The target is an HD-GYP domain-containing protein from Sporolactobacillus.

Target sequence: MVKTAELRPGCVLRKDVYAKSTKPLMKADTVLDAMHLEFLKAFLIDTVDVDRVNTPHPALAGQSEKSNRERQIPVSAQGTPQARISPFVLRYRQSVNDAQRFFQQWQSGGRVSIGAFRSAMLPLMHQLLARPAHLRDLLLQRVRKTSIAERSVQLGLITAFFARKLRLTDGDCVQLGLAGMLCDCGLAKLPPSLLRQERLSEHDLMLYKRHVIDSYKMLKGMATLKQETLVAIIQHHEREDGSGYPLNLKSTQLSPNGKILALCAHFRSQFETVSPERFITALDRFKRSSYGWFSRHYLDQLCDALMDLLVGMKVQLSDGRSGEITFIPVKDPTRPLIRCSDQQVFVFEPDGPVTIKRLE

Starting minibinder: MSKEDEKELKELKDKILNRKLTKSDLKRFIELAERYENDEIDLLLAWMMYYIDEYKEILGFDDDDDDDDFEKLKELFKRR

Computed backbone of the complex, before any changes:
Amino acid sequence: MVKTAELRPGCVLRKDVYAKSTKPLMKADTVLDAMHLEFLKAFLIDTVDVDRVNTPHPALAGQSEKSNRERQIPVSAQGTPQARISPFVLRYRQSVNDAQRFFQQWQSGGRVSIGAFRSAMLPLMHQLLARPAHLRDLLLQRVRKTSIAERSVQLGLITAFFARKLRLTDGDCVQLGLAGMLCDCGLAKLPPSLLRQERLSEHDLMLYKRHVIDSYKMLKGMATLKQETLVAIIQHHEREDGSGYPLNLKSTQLSPNGKILALCAHFRSQFETVSPERFITALDRFKRSSYGWFSRHYLDQLCDALMDLLVGMKVQLSDGRSGEITFIPVKDPTRPLIRCSDQQVFVFEPDGPVTIKRLE
Amino acid sequence: MSKEDEKELKELKDKILNRKLTKSDLKRFIELAERYENDEIDLLLAWMMYYIDEYKEILGFDDDDDDDDFEKLKELFKRR
């Protein structure tokens, strides 16, 4: 038994760790990181049984959740009059903080409070739906690591945005947005060490897939969630060729909302590592690589909606030209027209020899 | 779960998802659901309850039918 204050990242638990629940807070064989150490502290666990021979994980000892947020917001220091942080970005940051607190409560065995969750997220969704162009500011950020809670907020915003493109009612857009924000809440039931692995063994992948049923069980019976919202959550990892999970459903067995959420979830996951200058080329590849997994109609509509966000943006091209994205063709949305500074218009080709060096 | 029960669940899953379920199949599914705690069974319960009106029609129940097997299905869904 080792005092929690003496633990370092990289230690491996020998035994399950319990708090106030009959279910373990952490399972044996968990490799402790900075987040696990904070959970042990937060739940007042004074000692744990660890393997003292393990080499510490060197990269985890220096991270602090507080300093990462402060360092990633360099909004006013660069020689212009200070611009105010937009109300949307401020609300987004607050909603992510709230989502993180909810997720931690769920990890501790707390029940989902749909009313509290909705109250925390609805102002953000309403701002997005009133002005969908706000989504661009989130999609075209520099690549960084994000928490499960932040990814869930992003998924909800992407899903609400897409539902609006499809001309669903405001109520349906909110329901789908909530589905996106909640569909991964079952990850709170999994060991934190499993959640941080970028590559999962076949066994760990089987355990990871449980988050779908766990999300459903955590949310079923909630009065303010429509049954069709819960169906979409169950289906958000299904693929129309039957290759998805948990039921291996095919196209005719997927609900419309399930198809929408599954597509948006796949998009968000694939664009986690895509920088702004690669966005158009990545979206073209995403569309081509996703054939057979999602509705062709929804895939076309999503790509069109996402490319529409780019109209008016400035580009710097690899051949030295600069220009502005002016038009998104209906047939080929990832081949936008760019008006260069000499007023010539040309079609950008994602697979062409000219690439985008900056998109702003 | 026995290998025979796993095979039968796979066949029942196909019948459920393709709306080819019979009353005999429903009884078998309920028996498996009573014997096992199983995620796939839980998801199939949720599937049938979401589409309950379709399964009432397929199985020949009217809106006033209180068949014991149907009530068992509802009870299993609430419990799980």

All structures and outcomes here are computed predictions, not measurements.

The first variant has tyrosine in place of the binder's Asp42 and aspartate in place of its Leu43, and predicted binding is far worse. In the starting design, these helix 3 neighbours do different jobs: Asp42 forms a salt bridge with target Lys217, while Leu43 nestles among target Ile213, Ile234, Pro246 and Leu247. The variant has no reliably modelled complex. Putting a charge in that hydrophobic patch is probably costly, but the lost salt bridge may matter too.

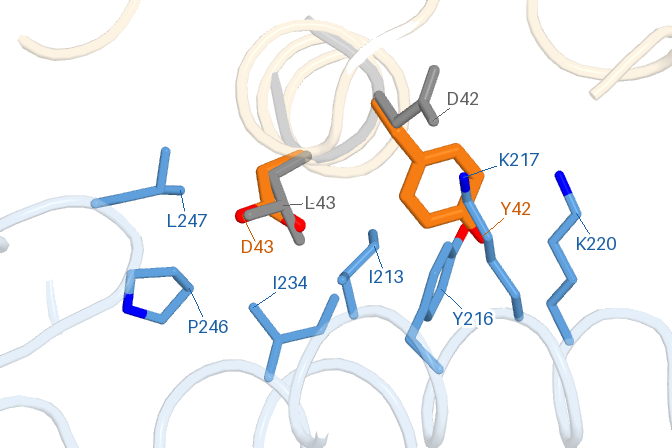
Tyrosine in place of Asp42 and aspartate in place of Leu43, overlaid on the earlier pose, with old side chains gray, new ones orange and target residues, including Ile213, Lys217, Ile234 and Leu247, blue. In every panel, a dashed line is a polar contact in that particular model; the text goes by what most predictions agree on, which may be fewer bonds.

Tyrosine in place of Phe77, in the binder's helix 4, makes essentially no difference to predicted complex formation. The backbone still hydrogen-bonds to target Lys220, and the tyrosine adds packing against that lysine and hydrogen bonds to target Tyr216 and Gln227. These bonds may only repay the cost of taking the hydroxyl out of water. The starting design remains the running best.

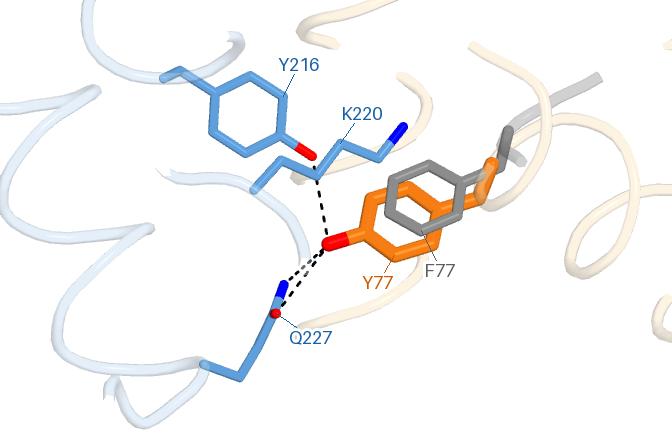
Tyrosine in place of Phe77, with target Tyr216, Lys220 and Gln227.

For the variant with aspartate in place of Asn18 and phenylalanine in place of Tyr51, the interface is predicted to bind far worse. Binder Asn18, in helix 1, hydrogen-bonds to target Gln253, and binder Tyr51, in helix 3, grazes target Ser255. The variant cannot be placed on the target with confidence. Each swap removes a hydrogen-bond donor, and either could be responsible.

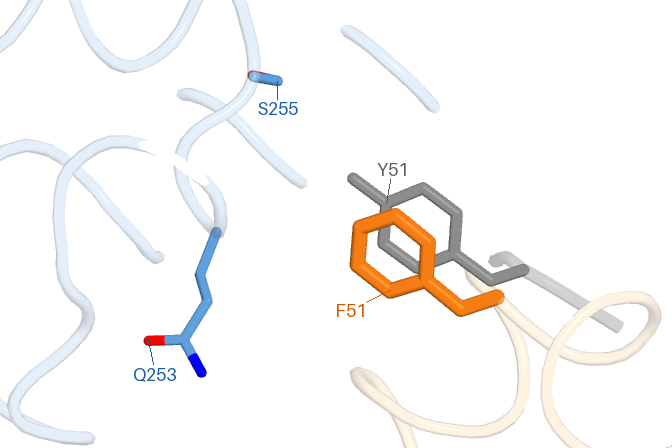
Phenylalanine in place of Tyr51, with target Gln253 and Ser255.

With glutamate in place of Tyr50 and arginine in place of Phe77, the target is expected to find the binder a far looser partner. Binder Tyr50, in helix 3, lies against target Gln227, Glu228 and Val231, and binder Phe77 holds target Lys220 through its backbone. No dependable pose emerges for the variant. Lost aromatic packing could explain this, as could like charges meeting near target Glu228 and Lys220.

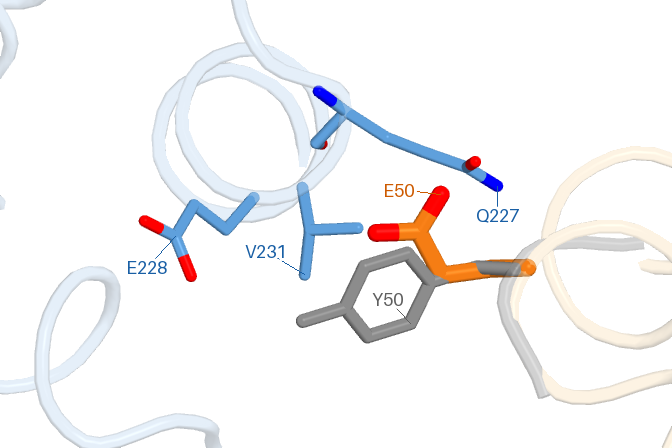
Glutamate in place of Tyr50, overlaid on the earlier pose, with target Gln227, Glu228 and Val231.

If leucine is put in place of Met49, in the binder's helix 3, predicted binding goes down sharply. The methionine only brushes target Gln227, yet the variant has no trustworthy binding pose. So faint a contact does not explain so large a loss.

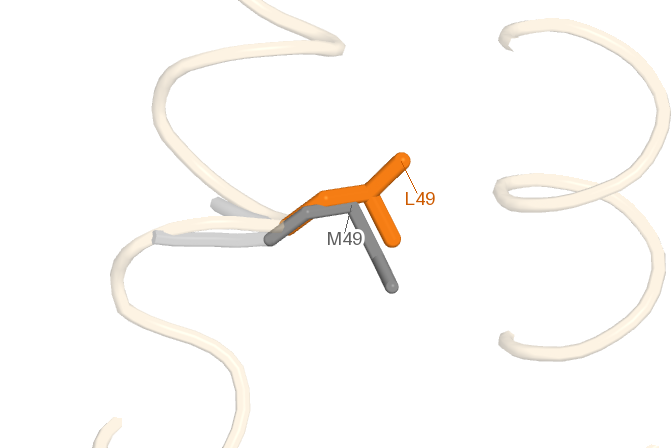
Leucine in place of Met49, with no target residue near enough to draw.

With glutamine in place of Asp53, also in the binder's helix 3, modelled binding is largely unaffected. Neither side chain keeps a steady contact with the target, which probably explains why removing the charge matters little. The running best is still the starting design.

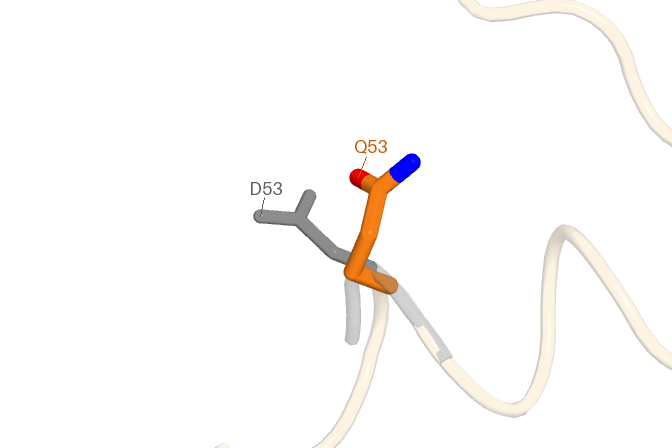
Glutamine in place of Asp53, with no target residue within drawing range.

Isoleucine in place of Trp47, in the binder's helix 3, brings a large predicted gain in complex formation. The tryptophan rests on target Leu249 and Gln253, whereas the isoleucine only skims target Val231 and Leu247. Elsewhere, binder Leu17 now packs against target Gln253, and target Gln227 gains a backbone hydrogen bond with binder Ala46 and packing from binder Met49. Binder Asp42 loses its salt bridge, and binder Leu44 leaves target Leu247. Removing the bulky ring plausibly lets the helices seat better. This variant becomes the running best.

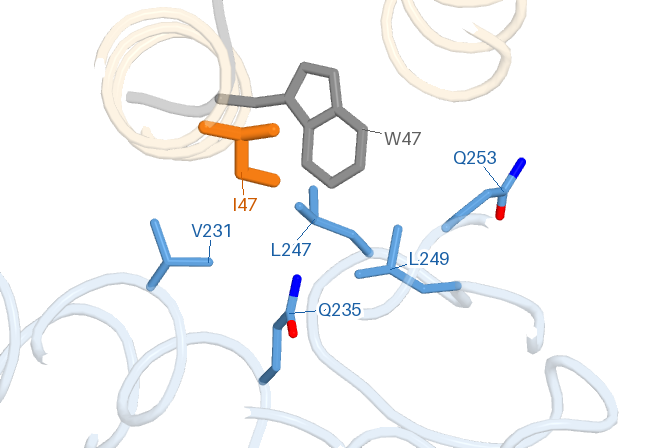
Isoleucine in place of Trp47, with target Val231, Gln235, Leu247, Leu249 and Gln253.

The variant with isoleucine in place of Glu40 and tryptophan in place of Ile47 is predicted to bind far worse. Binder position 40, in helix 3, leans on target Leu247 with either side chain. The tryptophan returns to target Leu249 and Gln253, and the contacts just gained by binder Leu17, Ala46 and Met49 vanish, although the Asp42 salt bridge comes back. This reversal points to the tryptophan, though the swap at 40 is not tested alone.

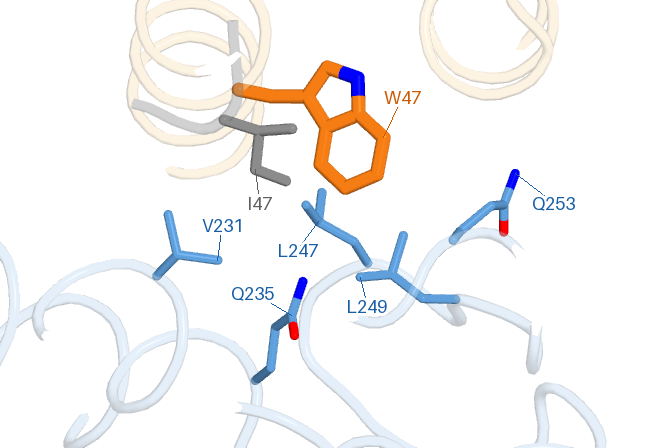
Tryptophan in place of Ile47, with target Val231, Gln235, Leu247, Leu249 and Gln253.

Lysine in place of Leu17, in helix 1, makes the binder a far looser predicted partner. Like the leucine, the lysine lies along target Leu249 and Gln253, and it adds hydrogen bonds, including to the backbone of target Leu247 and Asn248. Binder Met49, however, comes away from target Gln227. The new bonds may not cover the cost of partly burying a charge beside the target's leucines.

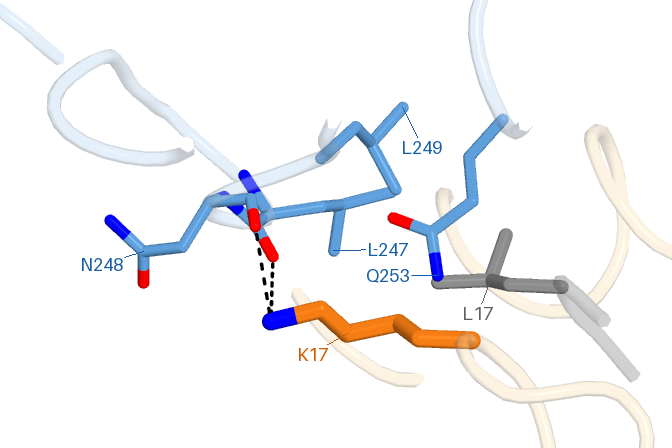
Lysine in place of Leu17, with target Leu247, Asn248, Leu249 and Gln253.

If histidine is put in place of the binder's Phe77, predicted binding goes down. In the running best, the phenyl ring sits against target Lys220 and Gln227. Histidine keeps the backbone hydrogen bond and adds a bond to target Tyr216, but gives up that packing. A smaller, more polar ring seems to suit this spot less well than phenylalanine or tyrosine.

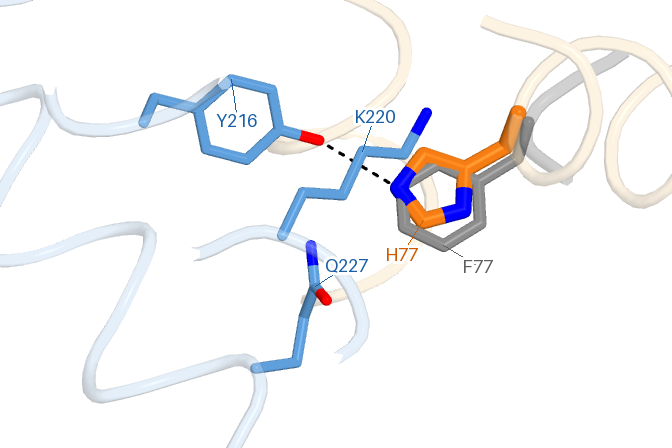
Histidine in place of Phe77, with target Tyr216, Lys220 and Gln227.

With phenylalanine in place of the binder's Tyr51, this time alone, computed binding is worse. The tyrosine lightly touches target Leu254 and Ser255, while the phenylalanine has no lasting contact, and binder Met49 again loses target Gln227. Only the hydroxyl differs, so it may help position helix 3 despite its marginal contacts.

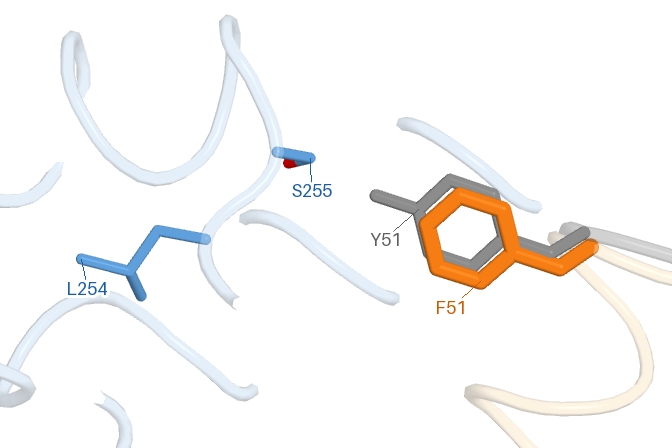
Phenylalanine in place of Tyr51, with target Leu254 and Ser255.

Threonine in place of the binder's Leu17 gives a predicted gain in complex formation. It preserves the packing against target Leu249 and Gln253 and adds a hydrogen bond to the latter. Binder Asp14 now bonds to that glutamine too, while binder Asn18 shifts its hydrogen bond to target Thr252. Unlike lysine, a small, uncharged polar side chain appears to satisfy this partly polar surface at little cost. This variant, carrying Thr17 and Ile47, becomes the running best.

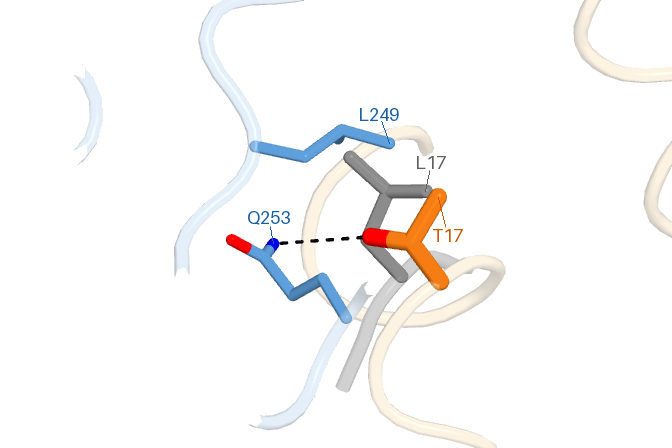
Threonine in place of Leu17, with target Leu249 and Gln253.

For the variant with glutamate in place of the binder's Asn18, the modelled interface binds about the same. Glutamate stays against target Gln253 but drops the hydrogen bond to target Thr252, and binder Lys13 stops packing against target Leu247. Those contacts seem dispensable here. The swap is not carried forward.

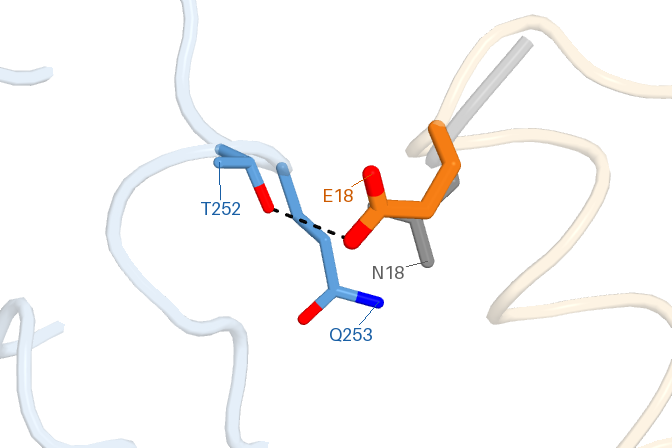
Glutamate in place of Asn18, with target Thr252 and Gln253.

With asparagine in place of Leu59 and tyrosine in place of Phe77, the target is expected to find the binder a tighter partner. Binder position 59, in helix 3, has no persistent target contact before or after. The tyrosine keeps both interactions with target Lys220 and adds a hydrogen bond to target Gln227. Binder Arg19, in a loop, now bonds to the backbone of target Thr252, while binder Leu43 loses target Ile213. Tyrosine alone makes no clear difference in the starting design, so neither swap can take sole credit. Both enter the running best.

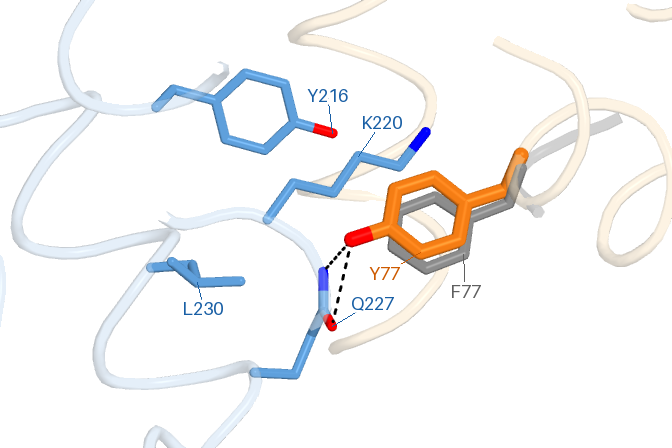
Tyrosine in place of Phe77, with target Tyr216, Lys220, Gln227 and Leu230.

If the binder has aspartate in place of Thr17 and serine in place of Arg19, predicted binding falls steeply. The aspartate gives up the threonine's hold on target Leu249 and Gln253 and merely grazes target Thr252, while the serine loses the arginine's bond to that residue's backbone. The hydrogen bonds from binder Asp14 and Asn18 also disappear. A charge at 17 may again be unwelcome, but the two swaps cannot be separated.

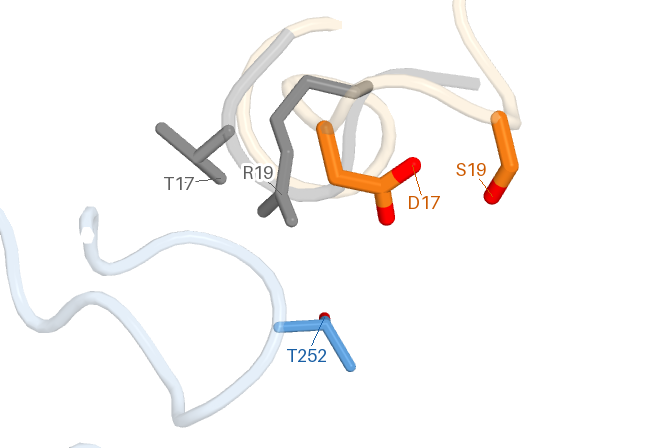
Aspartate in place of Thr17 and serine in place of Arg19, with the old binder overlaid on the new pose beside target Thr252.

The best design overall carries Thr17, Ile47, Asn59 and Tyr77. Its interface is modelled with confidence, and it is predicted to bind far better than the starting design.

Final sequence: MSKEDEKELKELKDKITNRKLTKSDLKRFIELAERYENDEIDLLLAIMMYYIDEYKEINGFDDDDDDDDFEKLKELYKRR

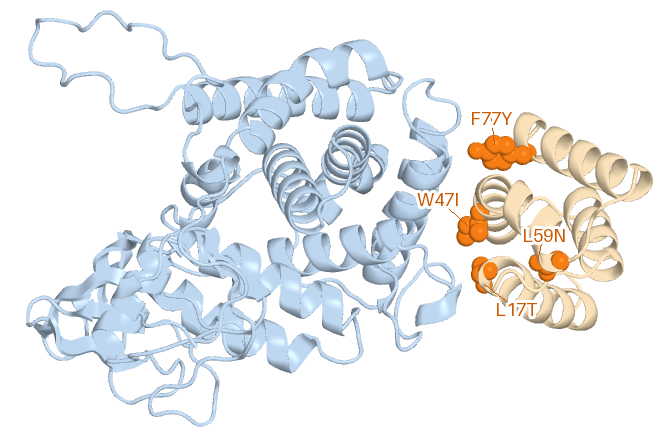
The whole final complex, with the target pale blue, the binder pale orange and the side chains that differ from the start as orange spheres.

The predictions favor a binder whose helix 3 lays a hydrophobic face on the target: Leu43 against target Tyr216, Ile234, Pro246 and Leu247, Ala46 and Met49 at target Gln227, and Ile47 and Tyr50 against target Val231. Binder Asp39 flanks this face with salt bridges to target Arg210 and Lys217. The clearest single gain comes from a compact aliphatic side chain at binder position 47. In helix 1, the predictions favor a small, neutral hydrogen-bonding residue at 17, which joins binder Asp14, Asn18 and Arg19 around target Thr252 and Gln253. At binder position 77, they favor phenylalanine or tyrosine beside target Lys220.

On the binder, the predictions argue against tryptophan at 47, lysine at 17, leucine at 49, phenylalanine at 51 and histidine at 77. Charges at 43, 50 and 77, and aspartate at 17, also look risky, though each appears only in a paired swap. Extra hydrogen bonds alone do not ensure better predicted binding, and they seem most useful when the surrounding packing is largely preserved.